# Designing a nanobody against the J-domain helical face and HPD loop

The site on this DnaJ-domain-containing protein from Mucorineae asks a binder to solve two problems at once. One part is a helical face where lysines and an arginine surround small greasy patches and tyrosine rings. The other is a polar loop with histidines, a proline and an aspartate. A binder must answer the positive charge without burying its own polar groups unpaired, and still cover the greasy patches. The starting point was a nanobody (VHH) of 116 residues.

All structures and binding outcomes described here were computed by prediction models; none was measured in a laboratory.

Target sequence: MQSIFDLKKEEDLYSILNCVDSSTSEQIRTEYKRLALQHHPDKNSNSAQFDKIKAAYDILGDPAKRALYDRWKASGLIIPFSQFAQLGTHAQFIGNHYHLS

Starting nanobody sequence: QVQLVESGGGLVRTGGSLRLSCAASGSVSDDDLFKWYRQAPGLQREWIATIVNKREVRYASSVEGRFTGSRENEETVYLYLNNLEPEDTAVYYCEVFVFRRNKNYWGQGTQVTVSS

Predicted structure:
């Protein structure tokens, strides 16, 4: 069934933005604006939901960060994306040995 | 980057009116979100209005019916304060959320003082 290694699964940023990995940057931006307006912290907004949407767009709305996220997803590594992203500037030595997708 | 400058604050008597302006410099588009907040000394910042676009403005219940927000163009929004009361005394702040940059920017605020 599921292995214990599958238990460390981050929520998919594309799913957070109601998008797919083939979405264009324009489609992602359009959906983000819709979600931001829906969840914006007005009188009764859930600020945690807005923060989640904003954090997802911080990655997917930036072409370089999006490319890094897609590489992380394709890599199958069990480490968090935030940890993978920090390795990018230091881990060129290490990361080159693990890019076999 | 984006800079915001609020203006139009001042001293006004209870029942009076003011028009606040917020002017943005830099890259701001007409679908970016402008918001108005206020903060009295020692209190948390209070959301007042969100100017979604030229046709849609949302208001906090505490000011609905008295305050009117409008968007003149991409860079300029107004907040019309009517029937002012002493409890409306605060520093009023403009914020813009720029979608392309995924960042919000704040002005320095403009003081509104309502005397009895």
């Amino acid at each position: 069934m599921q292995s214990i290694f599958d238990l460390k699964k981050e929520e998919d940023l594309y799913s957070i933005l109601n998008c797919v990995d083939s979405s264009t940057s324009e489609q992602i931006r359009t959906e983000y604006k819709r979600l931001a307006l829906q969840h914006h912290p007005d009188k009764n907004s859930n600020s945690a939901q807005f923060d989640k949407i904003k954090a997802a767009y911080d990655i997917l709305g930036d072409p370089a960060k999006r490319a890094l996220y897609d590489r992380w997803k394709a890599s199958g590594l069990i480490i968090p994306f935030s940890q993978f992203a920090q390795l990018g500037t230091h881990a060129q030595f290490i990361g080159n040995h693990y890019h076999l997708s | 980057q984006v800079q915001l400058v609020e203006s139009g604050g001042g001293l006004v008597r209870t029942g009076g009116s003011l028009r606040l302006s917020c002017a943005a410099s830099g890259s701001v588009s007409d679908d970016d979100l402008f918001k108005w907040y206020r903060q009295a000394p020692g209190l948390q910042r209070e959301w007042i209005a969100t100017i979604v676009n030229k046709r849609e403005v949302r208001y906090a219940s505490s000011v609905e019916g008295r305050f009117t927000g409008s968007r003149e163009n991409e860079e300029t929004v107004y907040l019309y304060l009517n029937n002012l009361e002493p409890e409306d005394t605060a520093v009023y702040y403009c914020e813009v959320f720029v979608f392309r940059r995924n960042k919000n920017y704040w002005g320095q605020g403009t003081q509104v003082t309502v005397s009895s």

Numbering is sequential along each chain, not a standard antibody scheme. The loop holds H40, P41 and D42, the conserved HPD motif through which J domains stimulate Hsp70 partners. In the starting model, the binder's CDR1 met the target's K33, L37 and H40, its CDR2 reached L37 and D42, and its CDR3 lay along Y32, K33, A36, K54 and Y57.

## CDR1 against K33, L37 and H40

Trial 1 combined L33→E+F99→D, placing acids at one CDR1 and one CDR3 position. The binder's L33 had packed against the target's L37 and H40, and its F99 against Y32, K33 and A36. In silico, the L33→E+F99→D variant's affinity declined relative to the running best, which stayed unchanged. The model gave no reliable placement for either new side chain. A likely reason is that charged groups are poor substitutes for greasy ones beside A36 and L37, though the pair cannot be separated.

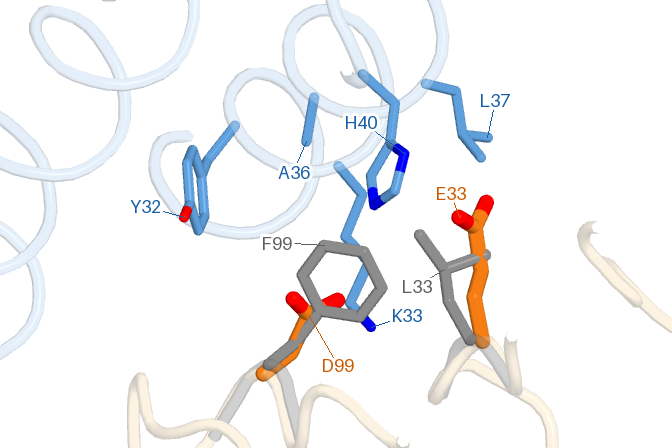
Close-up of L33→E and F99→D laid onto the earlier design's pose, with old side chains gray, new ones orange and the target's Y32, K33, A36, L37 and H40 blue. Throughout, dashed lines are the polar contacts of just the one model drawn; a bond that most other predictions lack is treated as absent in the text.

Trial 2 made a single mutation, D31→S. The binder's D31 had packed against the target's K33 and formed a salt bridge with it. Benchmarked against the running best, the D31→S variant was predicted to rank lower for binding, and it was set aside. Where S31 would sit was unclear, but serine has no charge with which to pair K33, which probably accounts for the drop.

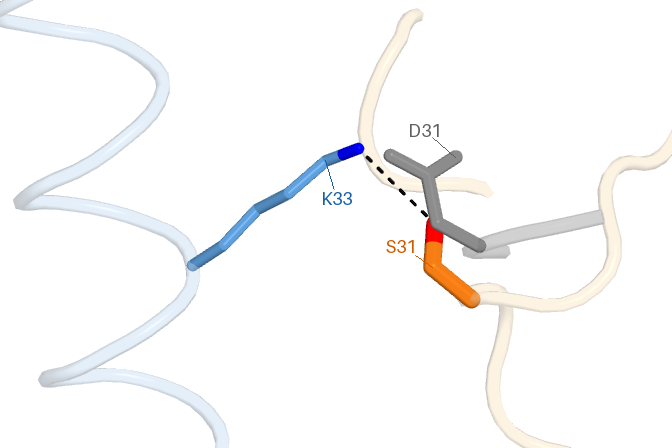
Close-up of D31→S, with the target's K33 drawn.

Trial 3 tested the neighboring position with D30→E. The binder's D30 had no steady contact with the target. The predicted binding outcome for D30→E, with the running best as the point of comparison, was a wash, and the mutation was not carried forward. The position of E30 was not resolved with confidence. The result fits a change that kept the charge at a site making no steady contact.

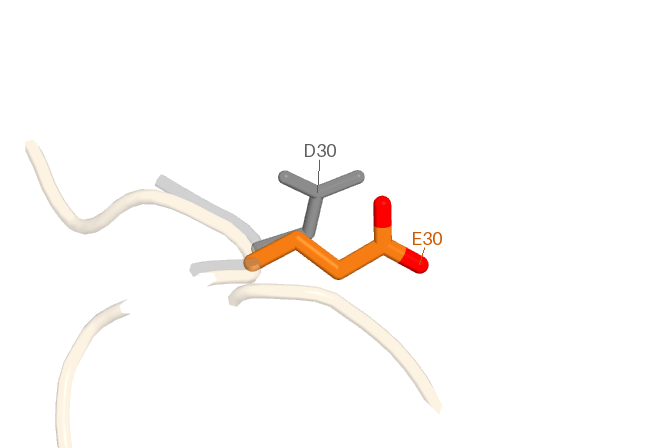
Close-up of D30→E, where no target residue is close enough to be drawn.

Trial 4 replaced a lysine with K35→N. The binder's K35 had hydrogen-bonded to the target's H40 and packed against it. In silico, the K35→N variant's affinity declined relative to the running best, so K35 was kept. No dependable contacts could be read for N35. Asparagine is shorter and uncharged, and may not have replaced what lysine did at H40.

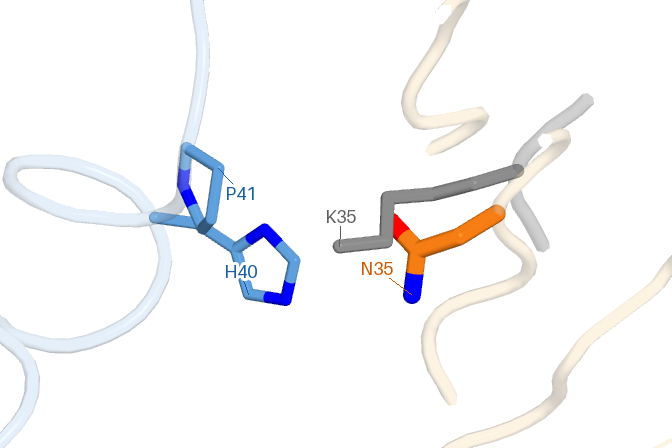
Close-up of K35→N, with the target's H40 and P41 drawn.

## CDR3 against Y32, A36 and F50

Trial 5 joined a CDR2 mutation to a CDR3 one, T50→I+F97→G. The binder's T50 had hydrogen-bonded to the target's D42, while its F97 packed against K54. Benchmarked against the running best, the T50→I+F97→G variant was predicted to rank lower for binding, and neither mutation was kept. Neither new residue was placed confidently. Isoleucine cannot make a side-chain hydrogen bond and glycine has no side chain to pack, so either loss could have contributed.

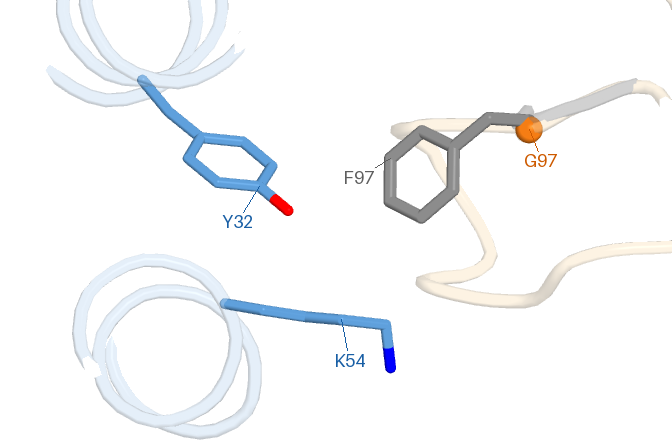
Close-up of F97→G laid onto the earlier design's pose, with the target's Y32 and K54 drawn.

Trial 6 enlarged one aromatic and removed a nearby charge, F99→W+R101→T. The binder's F99 still packed against the target's Y32, K33 and A36; R101 had no steady contact. The predicted binding outcome for F99→W+R101→T, with the running best as the point of comparison, was a gain, and both mutations were carried forward. W99 kept its predecessor's contacts and added L37, while T101 touched nothing steadily. Elsewhere, D31 stopped packing against K33 and R58 lost its salt bridge with D42. The broader ring may have helped, but the trial does not separate it from the loss of R101's positive charge.

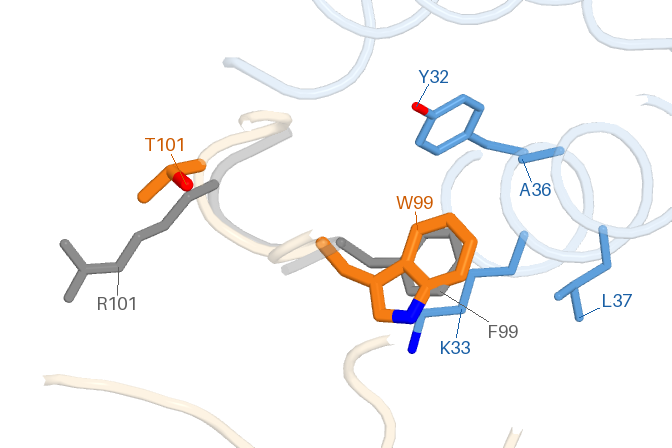
Close-up of F99→W and R101→T, with the target's Y32, K33, A36 and L37 drawn.

Trial 7 changed F97→L alone. In the running best, the binder's F97 packed against the target's F50 and K54. In silico, the F97→L variant's affinity improved over the running best, and L97 was carried forward. Yet L97 made only loose contact with Y32, F50 and K54, and W99 no longer packed against L37. The contacts therefore do not explain the gain.

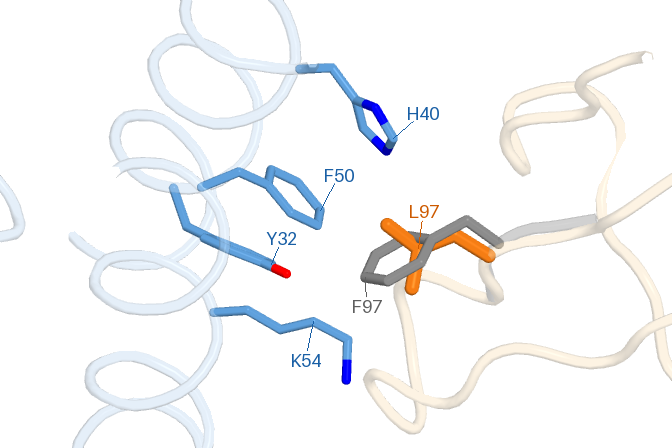
Close-up of F97→L, with the target's Y32, H40, F50 and K54 drawn.

## CDR3 around R29, K54 and D58

Trial 8 made the single mutation N102→L. The binder's N102 was densely connected: its side chain hydrogen-bonded to the target's Y32 and D58 and to the backbone of K54, its own backbone hydrogen-bonded to K54, and it packed against Y32, K54 and Y57. Benchmarked against the running best, the N102→L variant was predicted to rank far lower for binding, and N102 stayed. L102 had no trustworthy placement. Leucine's side chain cannot form hydrogen bonds, which plausibly left this polar pocket unsatisfied.

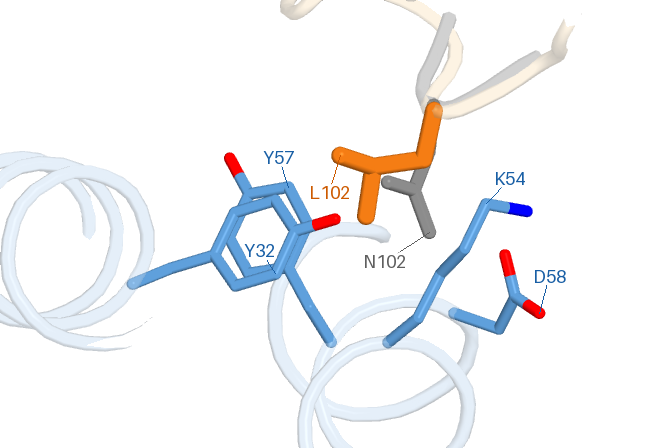
Close-up of N102→L laid onto the earlier design's pose, with the target's Y32, K54, Y57 and D58 drawn.

Trial 9 paired W99→F+R100→D. The binder's W99 packed against the target's Y32, K33 and A36, and R100 had no steady contact. The predicted binding outcome for W99→F+R100→D, with the running best as the point of comparison, was a gain, and both mutations were carried forward. F99 covered the same three residues, while D100 formed a salt bridge with R29. D31 also gained a salt bridge with R29, L33 packed against A36, and K35 hydrogen-bonded to A36's backbone; R58 lost its hydrogen bond to L37's backbone. Replacing a positive side chain with a negative one near R29 is a reasonable explanation, though W99→F shares the credit.

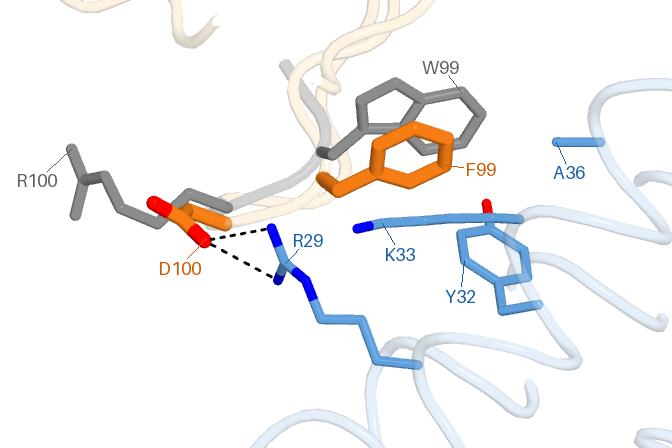
Close-up of W99→F and R100→D, with the target's R29, Y32, K33 and A36 drawn.

Trial 10 combined F99→L+N102→L. The binder's F99 packed against the target's Y32, K33 and A36, and N102 kept its hydrogen-bond network around Y32, K54 and D58. In silico, the F99→L+N102→L variant's affinity declined sharply relative to the running best, which was retained. Neither leucine was confidently positioned. N102→L had brought a large predicted loss by itself in trial 8, so the effect of F99→L remains unknown.

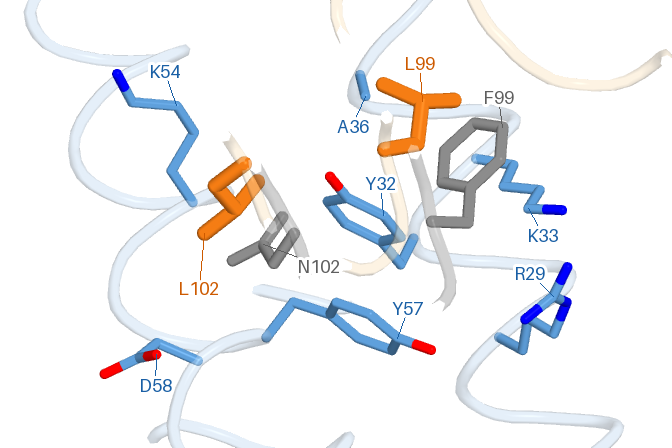
Close-up of F99→L and N102→L, with the target's R29, Y32, K33, A36, K54, Y57 and D58 drawn.

Trial 11 changed three CDR3 positions, L97→H+F99→N+N102→D. The binder's L97 now packed against the target's Y32, beside the unchanged contacts of F99 and N102. Benchmarked against the running best, the L97→H+F99→N+N102→D variant was predicted to rank far lower for binding, and nothing was carried forward. The model left all three new side chains uncertain. Two greasy residues became polar and N102 gained a negative charge near D58; any of these could have hurt.

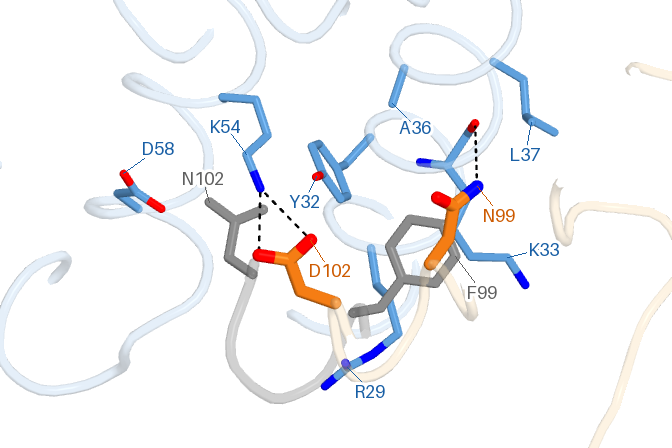
Close-up of F99→N and N102→D, with the target's R29, Y32, K33, A36, L37, K54 and D58 drawn.

Trial 12 isolated position 97 with L97→D. The binder's L97 packed against the target's Y32. The predicted binding outcome for L97→D, with the running best as the point of comparison, was a heavy loss, and L97 was kept. D97's contacts could not be established. A charged side chain is probably a poor replacement for leucine against the tyrosine ring.

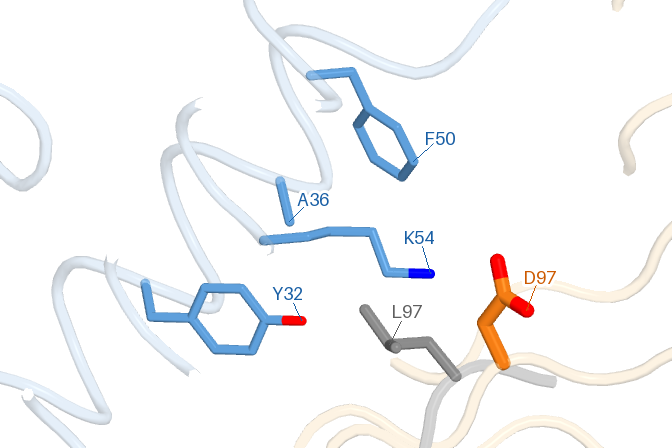
Close-up of L97→D, with the target's Y32, A36, F50 and K54 drawn.

Trial 13 joined R58→F+N102→E. The binder's R58 made only slight contact with the target's L37 and Q38, whereas N102 held its full network. In silico, the R58→F+N102→E variant's affinity declined sharply relative to the running best, which did not change. Neither replacement could be located reliably. Glutamate is larger than asparagine and would bring negative charge near D58, a possible cause, but R58→F may have contributed.

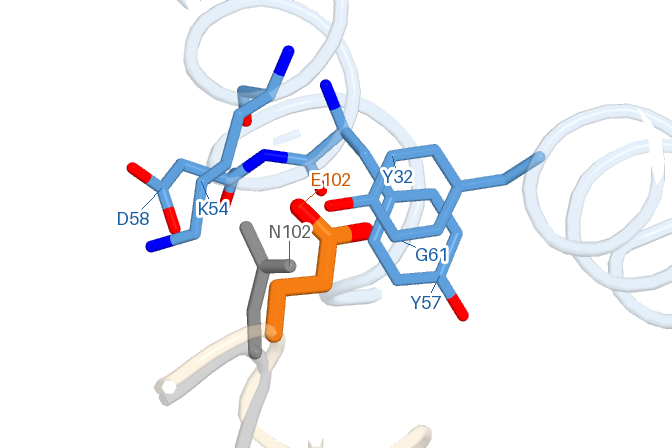
Close-up of N102→E laid onto the earlier design's pose, with the target's Y32, K54, Y57, D58 and G61 drawn.

Trial 14 spanned two loops with D31→E+L33→I+N102→F. The binder's D31 formed salt bridges with the target's R29 and K33, L33 packed against A36 and L37, and N102 was bound as before. Benchmarked against the running best, the D31→E+L33→I+N102→F variant was predicted to rank far lower for binding, and it was dropped. No firm contacts emerged for the new residues. The two CDR1 changes preserved charge or greasiness, so phenylalanine's inability to replace asparagine's hydrogen bonds is the likelier problem, though not an isolated one.

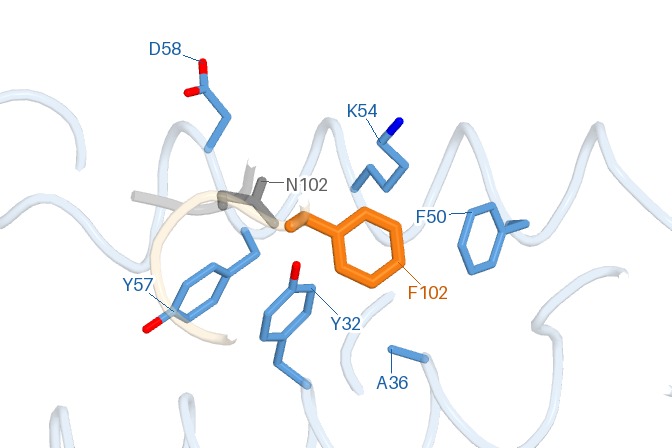
Close-up of N102→F, with the target's Y32, A36, F50, K54, Y57 and D58 drawn.

## CDR2 and the neighboring H40 loop

Trial 15 combined T50→V+K54→E+N104→Q. The binder's T50 only grazed the target's L37, its own K54 had no steady contact, and N104 hydrogen-bonded to the target's K54. The predicted binding outcome for T50→V+K54→E+N104→Q, with the running best as the point of comparison, was a gain, and all three mutations were carried forward. V50 packed against H40, and Q104 against F50 and the target's K54; E54 still had no steady contact. K35 again bonded to and packed against H40, and Q44 packed against K43. The fuller packing may explain the gain, without showing which mutation mattered.

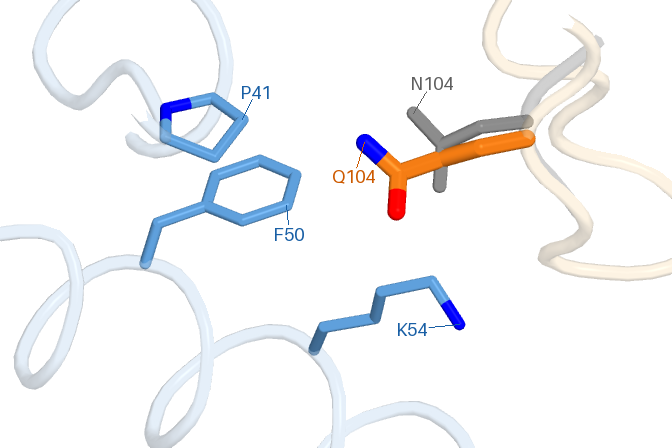
Close-up of N104→Q, with the target's P41, F50 and K54 drawn.

Trial 16 tested R58→S alone. The binder's R58 made just a light contact with the target's L37. In silico, the R58→S variant's affinity declined sharply relative to the running best, so R58 remained. S58 lightly touched H40 instead, while K35 lost its packing on H40 and Q44 its packing on K43. Those losses point the same way, but seem too modest to explain so large a drop.

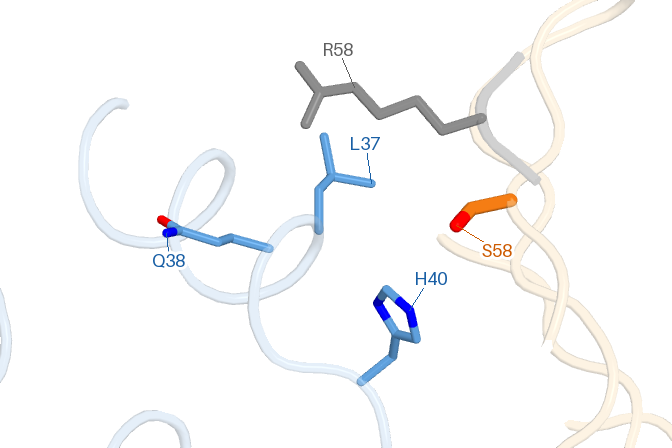
Close-up of R58→S, with the target's L37, Q38 and H40 drawn.

## The resulting interface

The overall best was the design from trial 15. It differed from the start by T50→V, K54→E, F97→L, R100→D, R101→T and N104→Q, with phenylalanine back at position 99. It was predicted to bind far better than the start, with moderate confidence in the modelled interface.

Final nanobody sequence: QVQLVESGGGLVRTGGSLRLSCAASGSVSDDDLFKWYRQAPGLQREWIAVIVNEREVRYASSVEGRFTGSRENEETVYLYLNNLEPEDTAVYYCEVLVFDTNKQYWGQGTQVTVSS

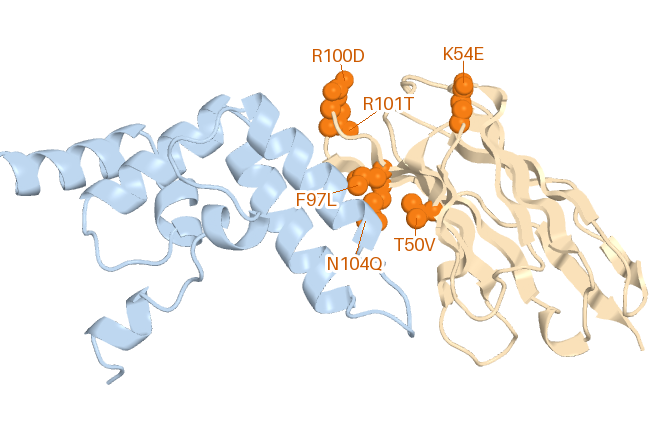
The whole final complex, with the target pale blue, the binder pale orange and the side chains that differ from the start shown as orange spheres.

## What this target wants from a binder

The predictions favor acids facing the basic helix. D31 paired with R29 and K33, and losing its charge cost predicted affinity. D100 added a partner for R29, although its benefit was never separated from W99→F.

Between those charges, the predictions favor greasy cover: L33 on A36 and L37, an aromatic at 99 on Y32, K33 and A36, and leucine at 97 on Y32. Phenylalanine and tryptophan both appeared at 99 in improved designs. Leucine beat phenylalanine at 97, while aspartate there was strongly disfavored. The alternatives at 33, and the non-aromatic ones at 99, were tested only in combinations.

N102 looks like the anchor. It is best kept as asparagine, bonded to Y32, D58 and K54: leucine alone was strongly disfavored, and every combination that replaced N102 also fell far behind.

Near the HPD loop, the predictions favor keeping K35 for H40 and R58 even though its visible contacts are slight. V50 and Q104 are promising packing residues, but they arrived together with K54→E. Position 30 seems tolerant of an acid swap. The main things to avoid are acids in the greasy patches, loss of the charge at D31, and any replacement of N102 that gives up its hydrogen bonds.